# Reading an antibody interface on a bacterial acyltransferase

The target was an acyltransferase from Enterobacterales, possibly just one domain of the enzyme. Its site combined short strands with neighbouring loops and was rich in charged side chains.

Target sequence: EFLPNTRISNSAVVFARERLDVEDHVFIGHFSVLDATYGLRIGEGCQIGFFTGVFTHSSHAAIRLYGREYVNVPHKQAYFTAPVEIGRYCFIGAHATLLPGTRLGKGSVVSAYSLVQG

The starting binder was an antibody Fv: VH: QVQLVQSGAEVKKPGASVKVSCKASGYTFTDHRMNWVRQAPGQGLEWMGWILARFDSTNYAQKVQGRVTMTADTSTSTAYMDLRSLRSDDTAVYYCARASRGPYSNHIGPLDVWGQGTTVTVSS VL: DIVMTQTPLSLSVTPGQPASISCKSSQSLLHDNGKSSLYWYLQKPGQPPQLLIYEASNRASGVPDRFSGSGSGTDFTLKISRVEAEDVGIYYCMQNKYKKATFGQGTKVEIK

Folding the sequences together gives this model.
């Protein structure tokens, strides 16, 4: 259960909810993915648009490295994990993607369809 | 060896302010909420609020909202509780207490380590 | 705010006998992971409170197995199977489900 003034859409998908720390007055739009597997913090008053992705792990480089053997390698190189931190009163536009390790300072605006790293 | 060491006793007059300090050691200070809990003489425990220094985040009990400010100095790993417009019923022992869960948790966890307490006496 | 109600407020126990303390919350303390945000503390005379039980039923490190917690949702119980002299003090339940804590009124346990 979230704080009383926070609304996260029923169509949003949350991974590893136990590591998701969301403050009050947050809105998260429809069809967004919140991957908290390696830690996700969302500050007070953030508005996150529809169809956004927030990811704390990525296998994009690992899949290129291992190919068919990806599923058989227990300790993968190039597998990126890092928390994502979104400061208070940020606005994340529709279809934006935040990659592992993203740290947005308070009041940041991420344009629709943006890819954010670091 | 997690430790919380608080500042010494204070005597204040009504209308004054008091600032109690809590120096933390033995853990990553900024990653755990620091709570403040007070206990008036012969009375039960009353939660006042917490600060999570990593994100400059605070949460105050409604009863003290508007009169309390909780701050932290990350360079000294010290949390502060500043209570203003003191009244005689603010006379209490004030404790700092660490919440056990680190950052990126959907809940706070127990108050697993407590300071020794700071007696604040408000008398006219 | 979630109100925490303890009963009894005072308990006088013959050494070696069991003791039981009830804590009721005004709202469910159950998270969607099946655990309750309910904690028990003991404050011995002249000392700060110390954690006994977390998440309703788990003993904290170093806590003797004569202490047990039970319950879920709104109704919780702390039991001491055989009260010893060192168990004297005031017992508090606490919740912090919505990141704001509230304590019960406390239960003073004394030896007869």
């Amino acid at each position: 259960e979230f704080l009383p003034n926070t609304r996260i859409s029923n169509s949003a998908v949350v991974f590893a909810r136990e590591r998701l720390d969301v403050e009050d007055h947050v809105f998260i739009g429809h069809f967004s993915v919140l991957d908290a597997t390696y830690g996700l913090r969302i500050g007070e008053g953030c508005q996150i648009g529809f169809f956004t992705g927030v990811f704390t792990h990525s296998s994009h480089a690992a899949i290129r490295l291992y190919g068919r053997e990806y599923v058989n390698v227990p300790h993968k190189q190039a597998y990126f994990t890092a928390p994502v931190e979104i400061g208070r009163y940020c606005f994340i536009g529709a279809h934006a993607t935040l990659l592992p390790g993203t740290r947005l300072g308070k009041g940041s605006v991420v344009s629709a369809y943006s890819l954010v790293q670091g | 060896q997690v430790q919380l060491v608080q500042s010494g006793a204070e005597v204040k007059k009504p209308g004054a302010s008091v600032k109690v300090s809590c120096k933390a050691s033995g853990y990553t200070f900024t990653d755990h909420r620091m709570n403040w809990v007070r206990q008036a003489p012969g009375q039960g425990l009353e939660w006042m609020g917490w600060i999570l220094a990593r994100f400059d985040s605070t949460n105050y009990a409604q009863k003290v909202q508007g009169r309390v400010t909780m701050t932290a100095d990350t360079s000294t790993s010290t949390a502060y509780m500043d209570l203003r417009s003191l009244r005689s019923d603010d006379t209490a022992v004030y404790y700092c207490a660490r919440a056990s869960r680190g950052p990126y948790s959907n809940h706070i966890g127990p108050l697993d380590v407590w300071g020794q307490g700071t007696t604040v006496t408000v008398s006219s | 705010d979630i109100v925490m109600t303890q009963t009894p407020l005072s308990l006088s126990v013959t050494p070696g006998q069991p003791a039981s303390i009830s804590c009721k919350s005004s709202q469910s303390l159950l998270h969607d992971n099946g655990k309750s945000s309910l904690y028990w503390y003991l404050q011995k005379p002249g000392q700060p409170p110390q954690l006994l039980i977390y998440e309703a039923s788990n003993r904290a490190s170093g806590v003797p197995d004569r202490f047990s917690g039970s319950g879920s949702g709104t109704d919780f119980t702390l039991k001491i199977s055989r009260v010893e002299a060192e168990d004297v003090g005031i017992y508090y339940c606490m919740q912090n489900k919505y990141k704001k804590a509230t304590f019960g009124q406390g239960t003073k346990v004394e030896i007869k």

All structures and binding changes here were computed, and none was confirmed by measurement. Binder residues carry H: (heavy chain) or L: (light chain), and target residues have no prefix. Numbering runs sequentially along each chain. Each mutant was built on, and compared with, the best design so far.

## The heavy-chain loops and CDR-L3

I'd call the first mutant, asparagine in place of H:Asp56 and glycine in place of H:Ser105, a heavy loser for predicted binding. H:Asp56 had made a backbone hydrogen bond with Arg88, while H:Ser105 only grazed the stretch from Glu18 to Asp21. The mutant had no reliable docked structure, leaving the cause unclear.

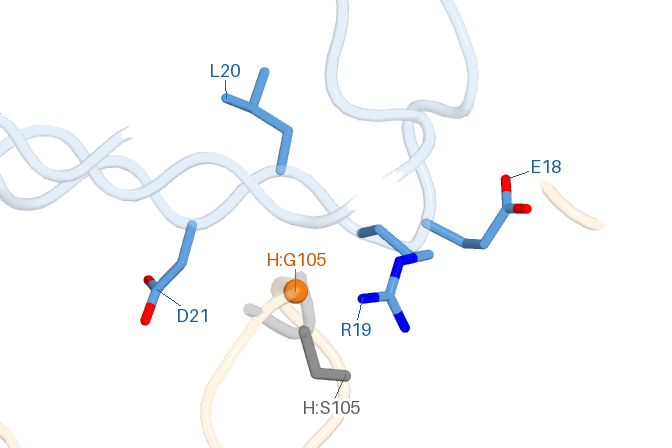
Glycine in place of H:Ser105 near Glu18 to Asp21, with the old side chain gray, the new residue orange and the target's residues blue. Here and below, any dashes link polar atoms that lie close in one sampled model; the text follows the consensus of the predictions, so the two can differ.

Isoleucine in place of L:Lys99 was a large predicted loss for binding. The lysine had formed a salt bridge with Asp21 and a hydrogen bond to the backbone of Val22. Isoleucine's side chain can do neither, which may be why no dependable complex emerged.

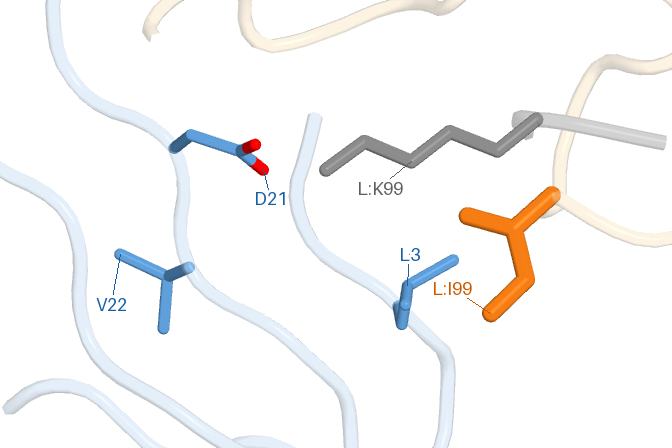
Isoleucine in place of L:Lys99, with Leu3, Asp21 and Val22.

Once phenylalanine stood in place of H:Tyr104 and serine in place of H:Asn106, the antibody became a tighter predicted binder. The ring at H:104 gave up its hydrogen bond to Glu85 but still lay against Gly39, Leu40, Arg41, Pro83 and Glu85. Serine kept asparagine's packing and backbone-to-backbone hydrogen bond with Glu18. The tyrosine hydroxyl seemed dispensable, though these contacts did not explain the gain. Both substitutions were carried forward.

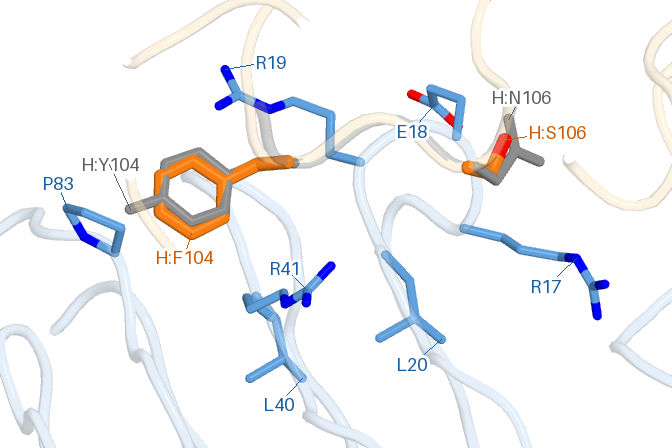
Phenylalanine in place of H:Tyr104 and serine in place of H:Asn106, with Arg17 to Leu20, Leu40, Arg41 and Pro83.

What asparagine in place of H:Phe55 and aspartate in place of H:Ser105 did to modelled binding was weaken it sharply. The ring's packing against Arg41 and Glu85 gave way to a hydrogen bond with Arg41, and H:Asp105 sat close to the acidic Glu18 and Asp21. H:Arg33 also lost a salt bridge with Glu23. New contacts from H:Leu52, H:Arg54 and H:Ser57 apparently could not compensate.

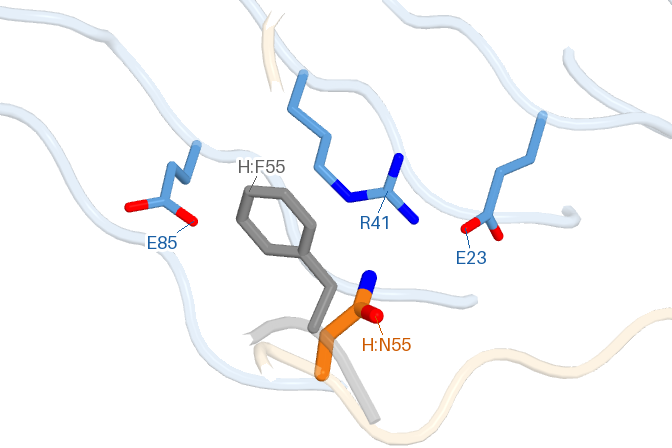
Asparagine in place of H:Phe55, with Glu23, Arg41 and Glu85.

With asparagine back in place of H:Ser106 and tyrosine in place of L:Lys99, binding would probably be badly compromised. No convincing pose was found. Asparagine had been accommodated in the starting design, so I suspected the loss of the lysine, which by now paired with both Asp21 and Glu23.

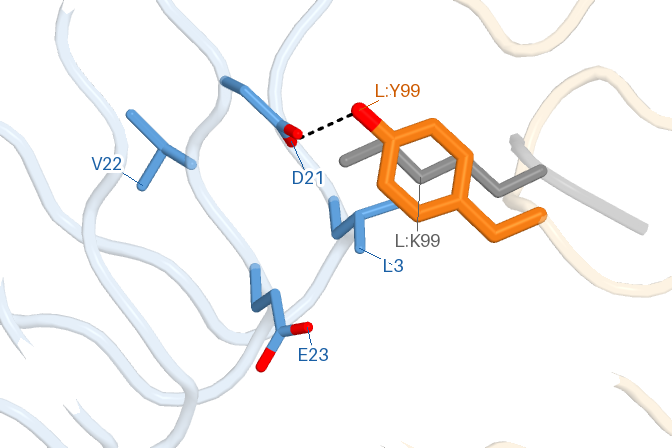
Tyrosine in place of L:Lys99, with Leu3, Asp21, Val22 and Glu23.

## CDR-H2 and CDR-H3 around Arg41

Engineered into the best design so far, leucine in place of H:Phe55 greatly loosened predicted binding. Leucine still rested on Arg41 but no longer on Glu85, although H:Arg54 gained packing there. This lone substitution suggested that hydrophobicity was not enough, and that spanning both residues took a broad, flat ring.

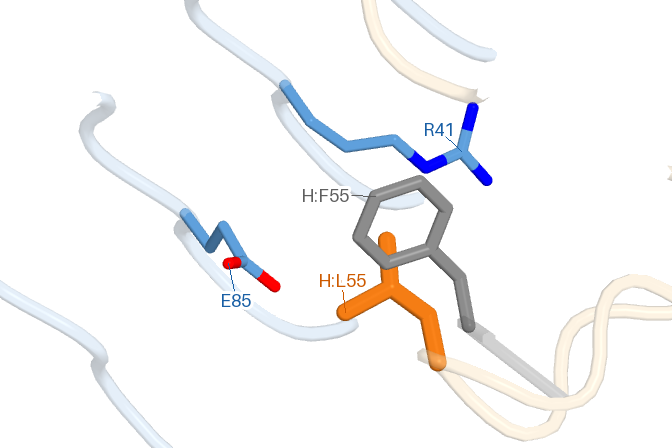
Leucine in place of H:Phe55, with Arg41 and Glu85.

I'd call tyrosine in place of H:Phe104, with proline in place of H:Ser105, a major loser for computed binding. The model could not place this mutant with confidence. Tyrosine had fitted the same patch earlier, so proline was the likelier problem, since it restricts the backbone and removes an amide hydrogen.

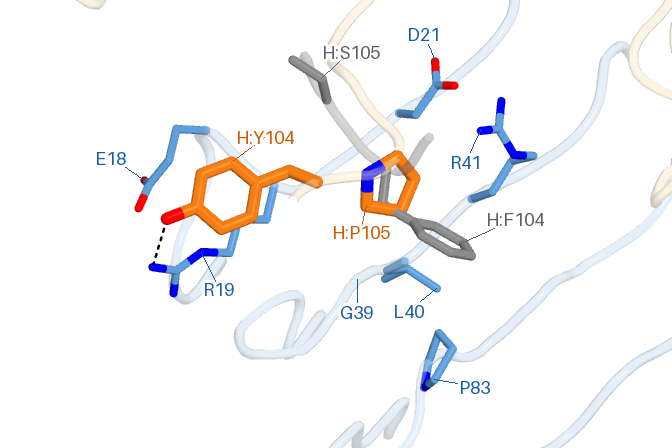
Tyrosine in place of H:Phe104 and proline in place of H:Ser105, with Glu18, Arg19, Asp21, Gly39 to Arg41 and Pro83.

Histidine in place of H:Phe104 and tryptophan in place of H:Ser105 were together a steep predicted loss. The binding mode became uncertain. A smaller, more polar ring may have suited the Leu40 and Pro83 patch poorly, or tryptophan may have crowded the space beside Glu18 and Arg19.

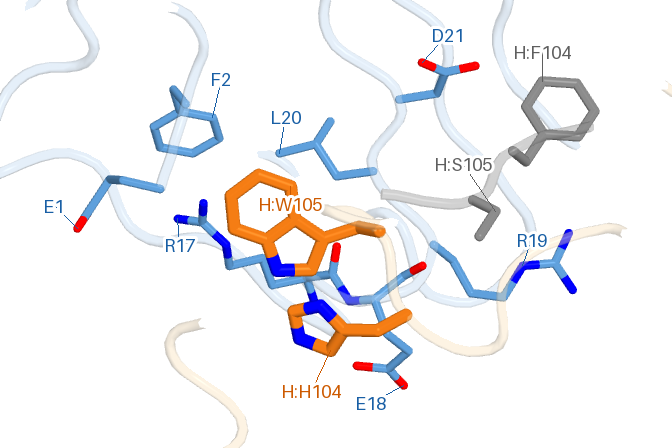
Histidine in place of H:Phe104 and tryptophan in place of H:Ser105, laid onto the earlier design's pose, with Glu1, Phe2 and Arg17 to Asp21.

## The charged contacts and their neighbours

Once tyrosine was introduced in place of H:Arg33 and arginine in place of H:Ser105, the antibody was expected to bind far more weakly. H:Arg33 had bridged Asp21 and Glu23, a job that needs positive charge. The new arginine may also have been unwelcome near Arg19, but without a trustworthy structure I could not separate the two effects.

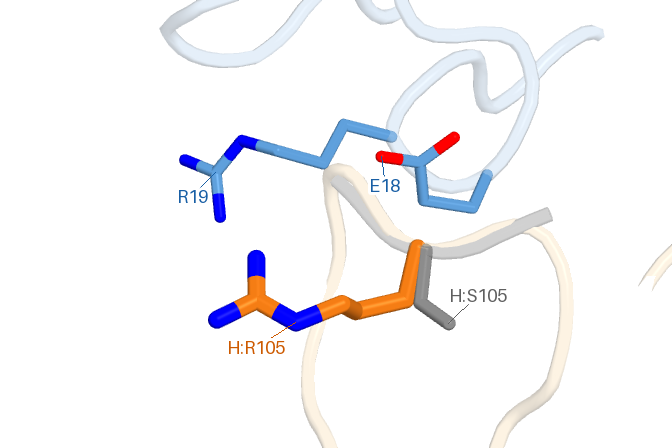
Arginine in place of H:Ser105, with Glu18 and Arg19.

What glycine in place of L:Asp32 and valine in place of L:Tyr98 did to predicted binding was leave it about as it was. The salt bridge to Arg17 disappeared, a backbone hydrogen bond with Glu1 appeared, and valine merely brushed Leu3 where tyrosine had packed. H:Arg54 also lost its close approach to the like-charged Arg103. Either this edge was forgiving or the changes cancelled out, and neither substitution was kept.

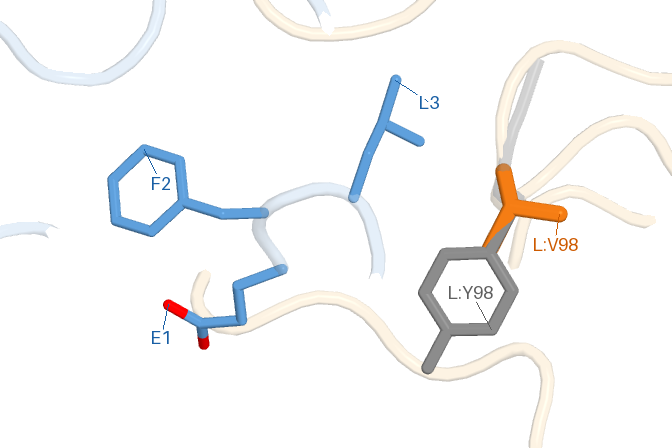
Valine in place of L:Tyr98, with Glu1, Phe2 and Leu3.

With lysine in place of H:Arg54, binding would probably be compromised. Lysine retained the salt bridge to Glu85 and avoided the nearby positive charge of Arg103, so the contacts did not account for the decline. Perhaps arginine's broad guanidinium group engaged the glutamate better.

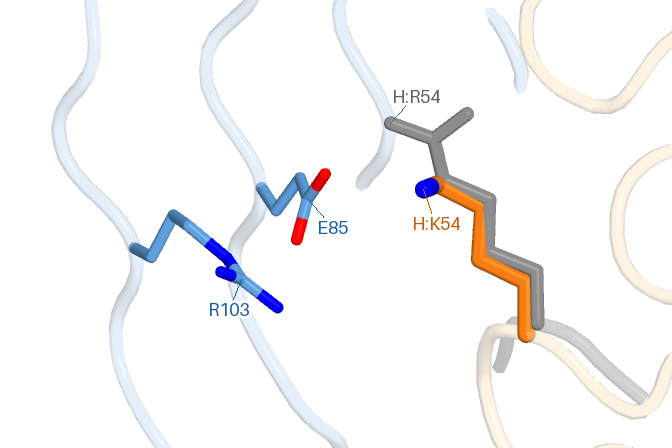
Lysine in place of H:Arg54, with Glu85 and Arg103.

Built into the best design so far, leucine in place of H:Ser105 and glycine in place of H:Ser106 severely loosened modelled binding. H:Ser106 had held Glu18 through packing and a backbone hydrogen bond, whereas the mutant lacked a credible pose. Added bulk at one position or added flexibility at the next could have unsettled the loop.

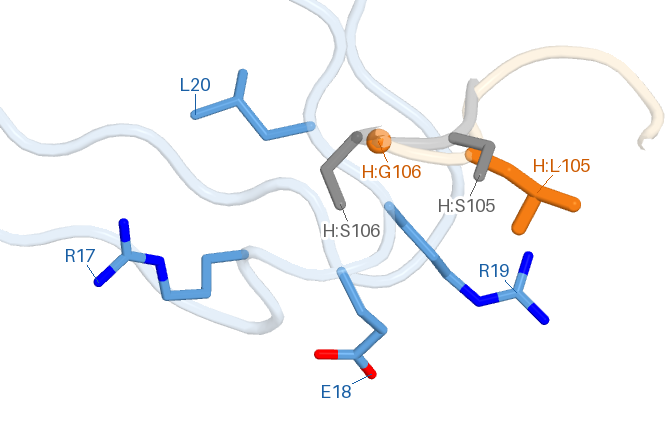
Leucine in place of H:Ser105 and glycine in place of H:Ser106, with Arg17 to Leu20.

I'd call valine in place of H:Arg33, with asparagine in place of L:Asp32, a big loser for predicted binding. Valine made no lasting contact where arginine had paired with Asp21 and Glu23, and asparagine only skimmed Glu1 and Arg17. H:Ser57 picked up a hydrogen bond to Glu23. Since the Arg17 salt bridge had been lost before without net harm, I suspected the missing arginine.

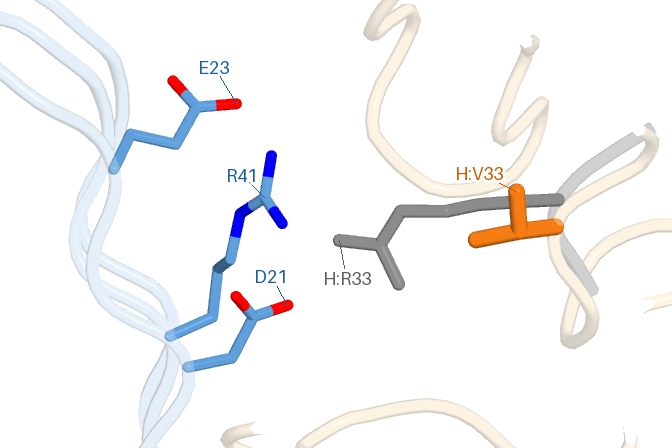
Valine in place of H:Arg33, with Asp21, Glu23 and Arg41.

Arginine in place of L:Lys99 was a predicted gain for binding. It kept the packing on Leu3 and the salt bridges to Asp21 and Glu23, though it lost the hydrogen bond to Val22 and remained near Arg41. Its guanidinium may have served the paired carboxylates better, and H:Arg54 was no longer close to Arg103. This substitution was kept.

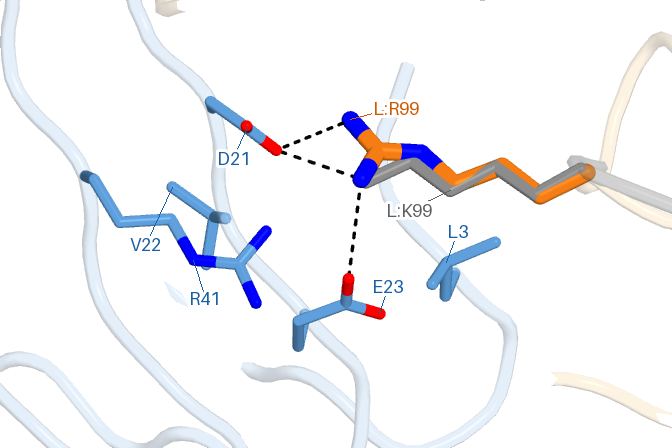
Arginine in place of L:Lys99, with Leu3, Asp21, Val22, Glu23 and Arg41.

## The heavy chain beside Glu85 and Arg88

Once tyrosine went in place of H:Phe55 and leucine in place of H:Pro103, the antibody became a tighter binder in the model. Tyrosine preserved the ring's packing on Arg41 and Glu85, adding a hydrogen bond to Glu85 and a backbone hydrogen bond with Arg88. Leucine, like proline, hardly met Arg19, and H:Arg54 was again near Arg103. The new bonds offered a plausible explanation, but leucine could also have helped by reshaping the loop. Both were carried forward.

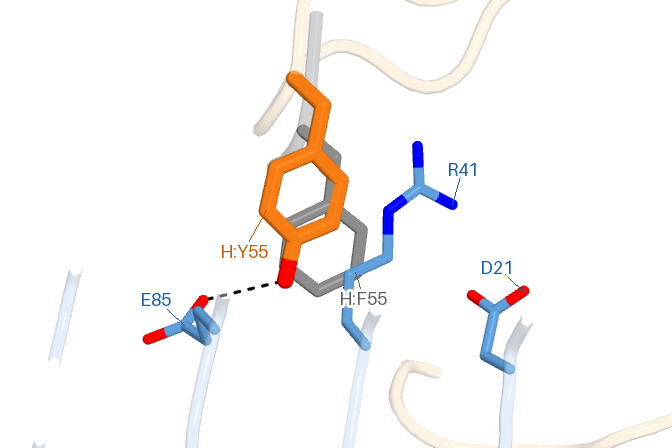
Tyrosine in place of H:Phe55, with Asp21, Arg41 and Glu85.

What arginine in place of H:Tyr55 and tyrosine in place of H:Asp56 did to expected binding was weaken it drastically. Both original residues had hydrogen-bonded with Arg88, and no well-defined complex remained. Removing a ring and a negative charge while adding a positive one plausibly suited the surroundings of Arg41 and Arg88 poorly.

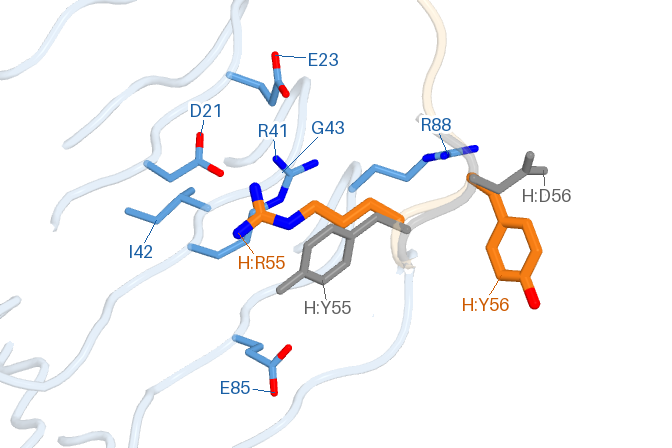
Arginine in place of H:Tyr55 and tyrosine in place of H:Asp56, laid onto the earlier design's pose, with Asp21, Glu23, Arg41 to Gly43, Glu85 and Arg88.

## What this target wants

The best design overall carried H:Tyr55, H:Leu103, H:Phe104, H:Ser106 and L:Arg99. It had a confidently modelled interface and was predicted to bind far better than the start.

Final sequence: VH: QVQLVQSGAEVKKPGASVKVSCKASGYTFTDHRMNWVRQAPGQGLEWMGWILARYDSTNYAQKVQGRVTMTADTSTSTAYMDLRSLRSDDTAVYYCARASRGLFSSHIGPLDVWGQGTTVTVSS VL: DIVMTQTPLSLSVTPGQPASISCKSSQSLLHDNGKSSLYWYLQKPGQPPQLLIYEASNRASGVPDRFSGSGSGTDFTLKISRVEAEDVGIYYCMQNKYRKATFGQGTKVEIK

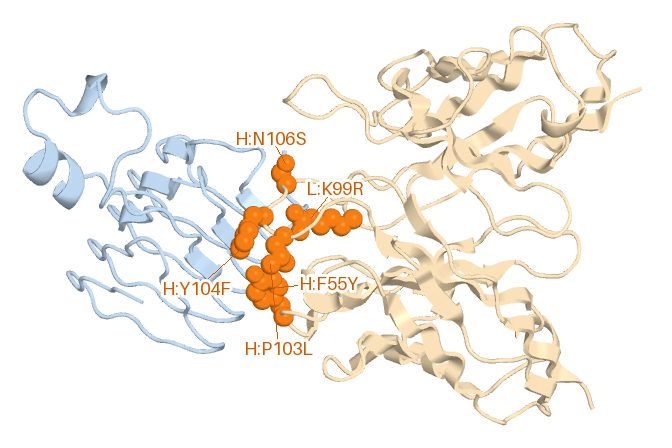
The final complex, with the target pale blue, the binder pale orange and side chains that differ from the start as orange spheres.

The predictions favored positive charge facing the target's acids: arginine at H:33 and L:99 for Asp21 and Glu23, and arginine over lysine at H:54 for Glu85. They also favored aromatic rings around Arg41, with tyrosine at H:55 and phenylalanine at H:104. The preferred design kept H:Asp56 beside Arg88 and had serine at H:106 against Glu18, while the light-chain edge at L:32 and L:98 looked more tolerant.

The predictions argued against uncharged residues at H:33 or L:99 and non-aromatic ones at H:55. They also advised leaving the small H:Ser105 alone. It made little contact, yet every mutant that replaced it fared much worse, although always alongside a second substitution.